# Editing a minibinder against the transposase RayT

The starting design was a helical minibinder of 68 residues that rested mainly on its first helix. Its target was RayT, a REP element-mobilizing transposase from Desulfofundulus thermosubterraneus.

Target sequence: MYHVIQRGNNREFIFIMPEHKEYLLEQLRHTVNVDGLEIFAYVIMNNHFHLAVRTNKEPLSKVMHRLNTRFSRYYNRERGRTGHVFESRYKAVPIENERYLLAVVRYIHRNPVRAGLCAGVADYKWSSDADYRGEGSGFVHTKQLLDILDDDPGRAFKKYVWPGTGSLRSTYWTSGTYCLT

Starting design: MSEDEIWEIITYLLKLEGGINPNNKKMEKLAKKYLKENYSYDEVLDKYNEATSDELKEFYEKVLKELQ

Along helix 1, the binder's W7 lay against target strand residues H3, I5, K91 and V93, while its L14 met target helix residues Y100, A103 and Y107. Binder acids formed salt bridges: E3 with target R7 and R11, D4 with target K91, and D46, on helix 3, with target R169.

All structures and effects on binding here were computed, not measured. Each mutant was made from, and compared with, the best design so far, called the template.

## L14V/E17H

L14V/E17H was predicted to be very harmful. In helix 1, L14 had covered target Y100, A103 and Y107, and E17 had touched A103. The mutant could not be placed reliably. Valine is shorter than leucine and less suited to helices, which may have mattered.

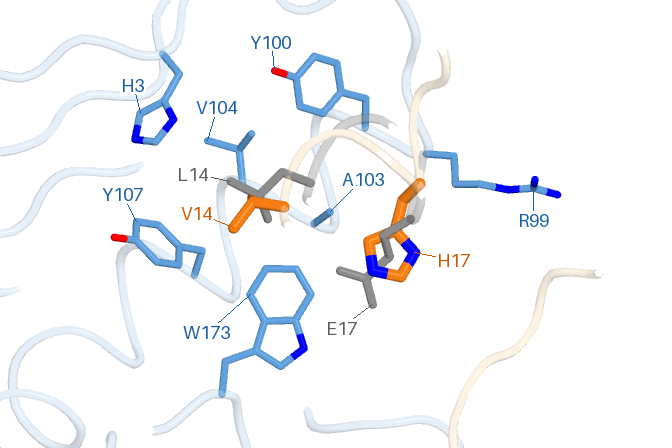
L14V/E17H on the template's pose near target Y100, A103 and Y107, with old side chains gray, new ones orange and target residues blue. Here and below, any dashes link polar atoms that lie close in one sampled model; the text counts only contacts that most of the models share.

## K15I/Y39F/E43Y/E50Q

The prediction for K15I/Y39F/E43Y/E50Q was also strongly harmful. Binder K15 had rested on target Y100 and E50 on target S170, while the other two positions had no stable contact. With the mutant's position uncertain, no single edit could be blamed.

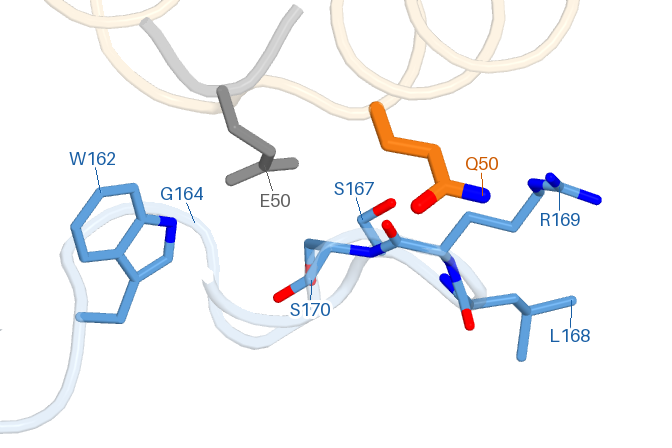
E50Q on the template's pose, near target W162, R169 and S170.

## E3Q/E17G

E3Q/E17G was predicted to do great harm, and no dependable complex emerged. Glutamine lacks the charge that had paired binder E3 with target R7 and R11. Glycine removed the side chain facing target A103 and could have loosened helix 1.

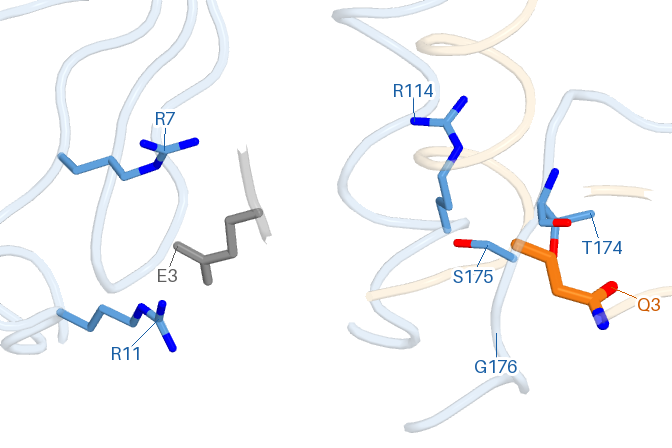
E3Q on the template's pose, near target R7 and R11.

## I10V/K15R/E17K/E50R

I10V/K15R/E17K/E50R came out as very harmful in the prediction. The original side chains had touched target Y107, Y100, A103 and S170, respectively, and the new contacts were unresolved. Turning two acids into bases may have been a poor match for this arginine-rich surface.

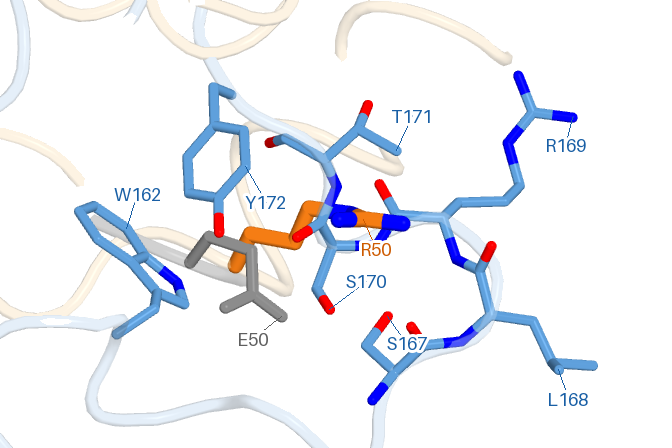
E50R on the template's pose, near target R169, S170 and T171.

## E3P/E17V/G18Y/E50T

A strongly harmful effect was predicted for E3P/E17V/G18Y/E50T, which found no settled placement. Proline removed the acid facing target R7 and R11. Tyrosine added bulk where the binder's G18 backbone had hydrogen-bonded to target N97, so crowding was another possible cause.

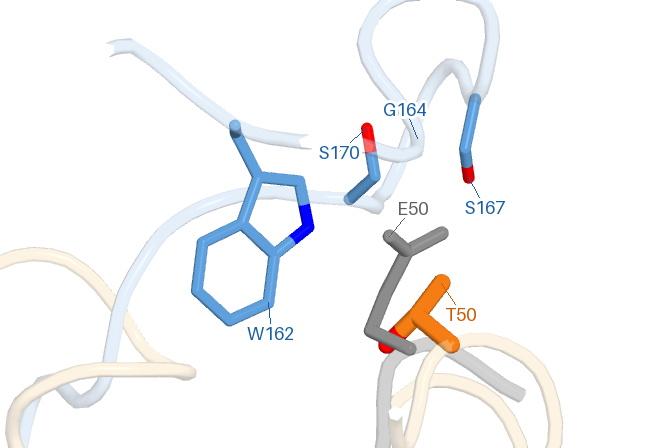
E50T on the template's pose, near target W162 and S170.

## L14S/K15V

L14S/K15V was predicted to be severely harmful. Both binder residues had leaned on target Y100, and L14 also on A103 and Y107. The new arrangement was unclear, but a small polar serine would probably cover this nonpolar patch poorly.

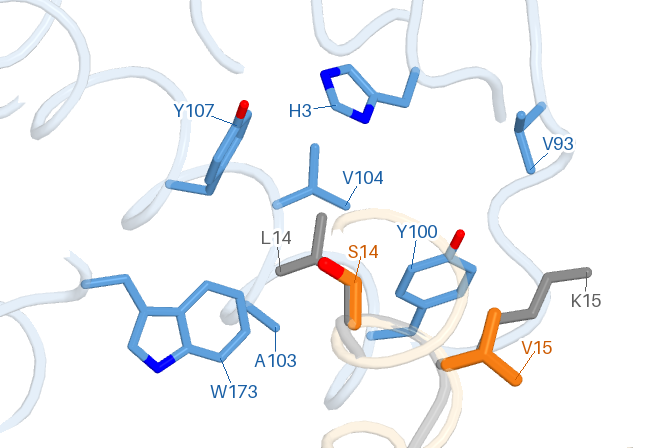
L14S/K15V on the template's pose, near target Y100, A103 and Y107.

## I10L/E17L/K47L/E50H

For I10L/E17L/K47L/E50H, the predicted harm was large. Binder I10, E17 and E50 had met target Y107, A103 and S170, and K47 had grazed target W173. The mutant's contacts were too uncertain to explain the result.

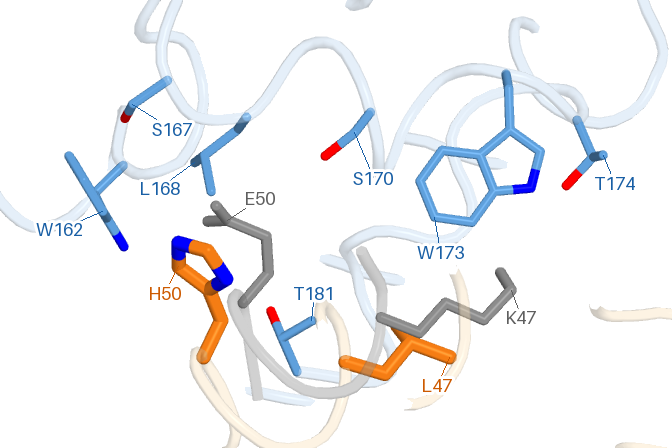
E50H and K47L, near target L168, S170 and W173.

## D4E/L14M/K15R/G18F

D4E/L14M/K15R/G18F was predicted to be very harmful and gave no trustworthy placement. All four edits lay on helix 1. The longer acid may have fitted less well beside target K91, or phenylalanine may have crowded the close approach of binder G18 to target N97.

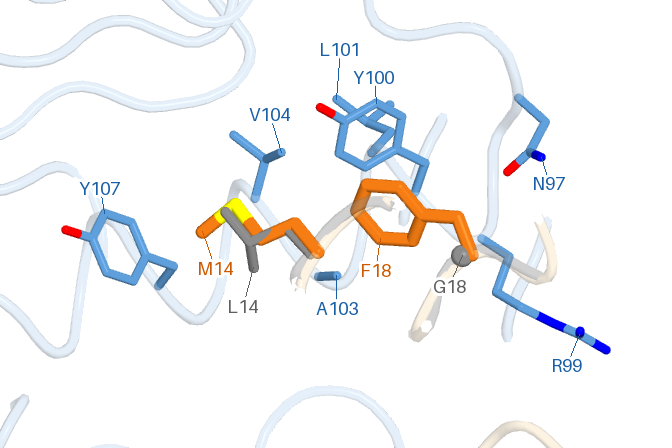
L14M and G18F on the template's pose, near target N97, Y100 and Y107.

## I10E/E50S

I10E/E50S was predicted to be very helpful and became the template. Binder I10 had simply lain against target Y107. Glutamate kept that packing, hydrogen-bonded to the tyrosine and formed a salt bridge with target R114. On helix 3, S50 only brushed target T171, whereas E50 had rested on S170.

The binder shifted, bringing its L14 onto target V104 and giving up contacts with target N97 and E96. The polar bonds of E10 offered a plausible explanation for the gain, although neither edit was tested alone.

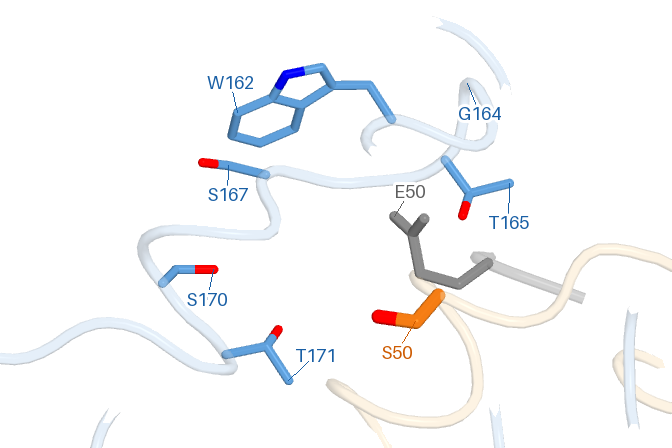
E50S, near target W162, S170 and T171.

## E3D/M27I/N38D/K47M

E3D/M27I/N38D/K47M was predicted to be helpful, and all four edits were carried forward. Binder D3 kept the salt bridge to target R11 and traded the one to R7 for a backbone hydrogen bond. The other three positions had lacked stable contacts, and I27 still did. The backbone of binder D38 now bonded to target R169, while M47 lay along target G166, S167 and L168.

Binder L13 also gained target L168, and I6 gained T171. Broader coverage of this target loop probably outweighed a new approach of binder D4 to the like-charged target E87.

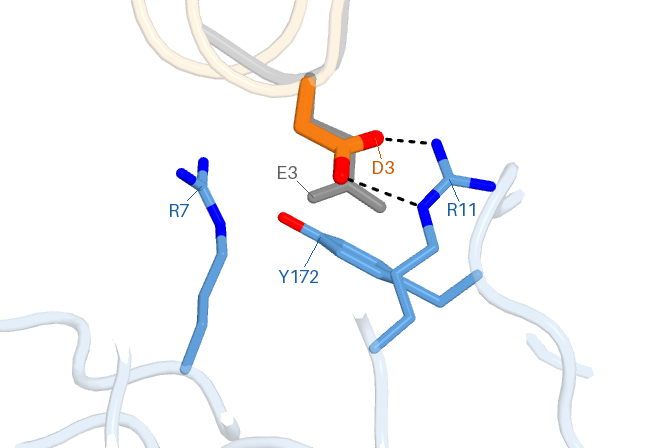
E3D, near target R7, R11 and Y172.

## L35D/E55A

L35D/E55A was predicted to be harmful. On helix 2, L35 had packed against target L168, whereas aspartate formed a salt bridge with target R169. A55 lost the faint touch of E55 on target R99. The binder moved, and its E10 no longer hydrogen-bonded to target Y107. The new charge pair apparently did not repay these losses.

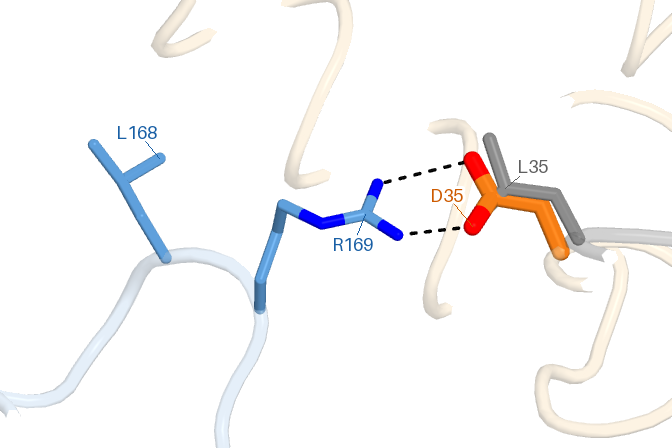
L35D, near target L168 and R169.

## D3P/L14M

The prediction for D3P/L14M was harmful. Binder P3 kept the backbone bond to target R7 and touched W173, but lost the salt bridge to R11. M14 retained target Y100, V104 and Y107 while exchanging A103 for H3. Binder D46 also let go of target T165 and G166. The lost polar bonds may have accounted for the decline.

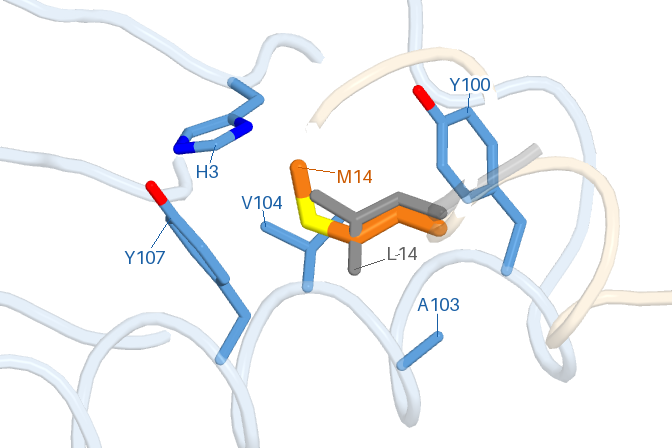
L14M, near target H3, Y100, A103, V104 and Y107.

## Y39M/S50Y

Y39M/S50Y was likewise predicted to do harm. In the template, binder Y39 had covered target L168 and R169 and bonded to the R169 backbone, while methionine made no lasting contact. Binder S50 had nestled against target W162, G164 and G166, bonding to the backbone of T165 and G166. Tyrosine still packed on the loop but lost those bonds.

The binder shifted, and its Y34 and L35 left target L168. Both original side chains seemed to suit this loop's exposed backbone better.

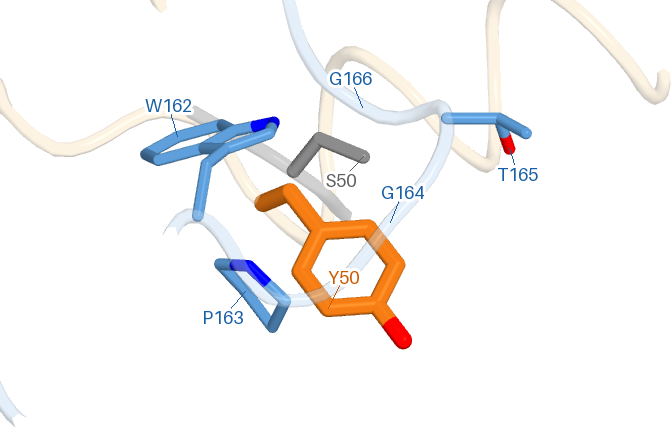
S50Y, near target W162, P163, T165 and G166.

## D4E/G18K

Great harm was predicted for D4E/G18K, and its placement was unresolved. Binder D4 had bridged target R7 and K91, and G18 had skimmed target N97, R99 and Y100. Both edits lengthened the residue, so either might have spoiled a close fit.

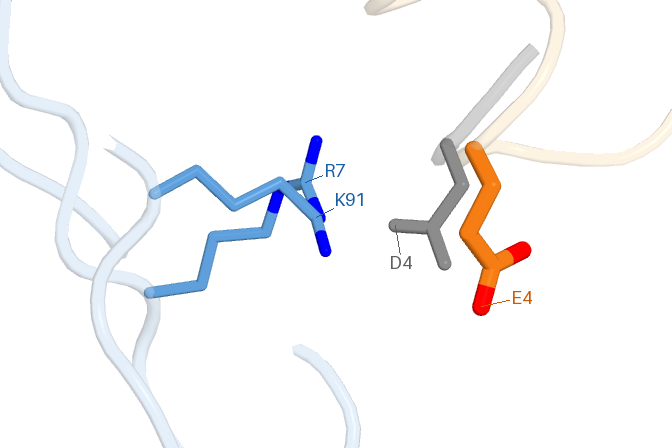
D4E on the template's pose, near target R7 and K91.

## D3P/E10V/M47N/S53W

D3P/E10V/M47N/S53W was predicted to be severely harmful, with no reliable complex. It removed the acids paired with target R11 and R114, and replaced the methionine on target L168 with a shorter polar residue. It also put a bulky ring where binder S53 had grazed target R99. Any of these could have contributed.

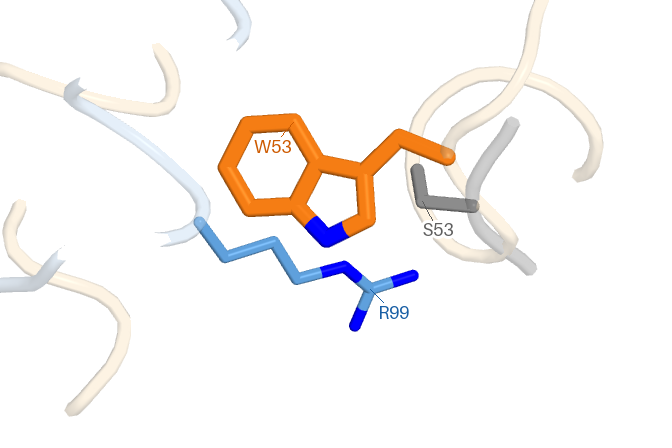
S53W on the template's pose, near target R99.

## D4E/S50E

D4E/S50E proved very harmful in the prediction. Binder E4 kept the salt bridge to target K91 and stayed near E87, but lost R7. Glutamate, restored at binder position 50, only brushed target T171 and made none of serine's bonds to the loop backbone. The binder shifted, with its L13 leaving target L168 for W173. Both larger side chains seemed to fit less well, though their effects were not separated.

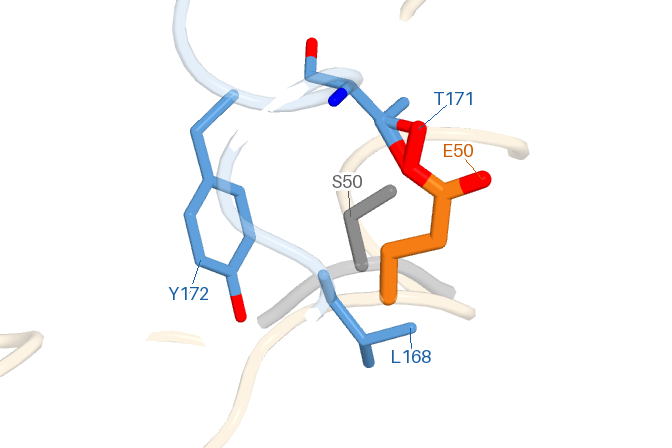
S50E with the template laid onto the new pose, near target L168, T171 and Y172.

## The best design and what RayT asks of a binder

The best design carried E3D/I10E/M27I/N38D/K47M/E50S. Its modelled interface was confident, and it was predicted to bind far better than the start.

Final design: MSDDEIWEIETYLLKLEGGINPNNKKIEKLAKKYLKEDYSYDEVLDMYNSATSDELKEFYEKVLKELQ

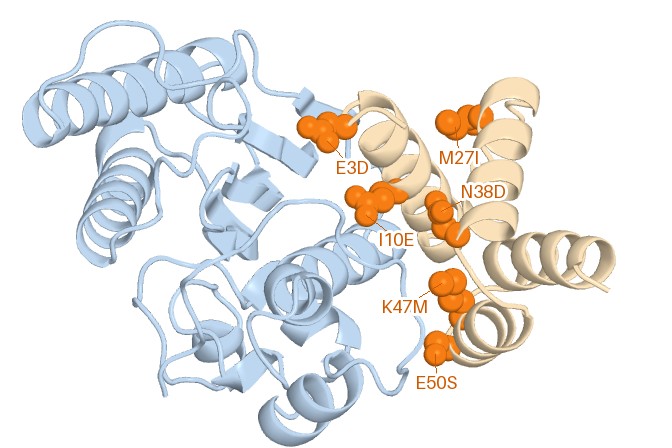
The final complex, with the target pale blue, the binder pale orange and side chains that differ from the start as orange spheres.

The predictions favored a nonpolar center on binder helix 1, with leucine at 14 against target Y100, A103, V104 and Y107. Binder W7 covered the target's strands but was never varied. Around this center they favored acids: aspartates at binder positions 3 and 4 for target R11, R7 and K91, and glutamate at 10 for target Y107 and R114.

Along the target loop from W162 to R169, they favored leucine at binder position 35, tyrosine at 39 and methionine at 47, all around target L168. A small serine at 50 bonded to the loop's backbone.

Because edits always came in groups, these preferences remain inferences. The predictions argued against removing the acid at binder position 3, lengthening D4, replacing L14, adding bulk at 18 or 50, and trading the packing on target L168 for a charge pair.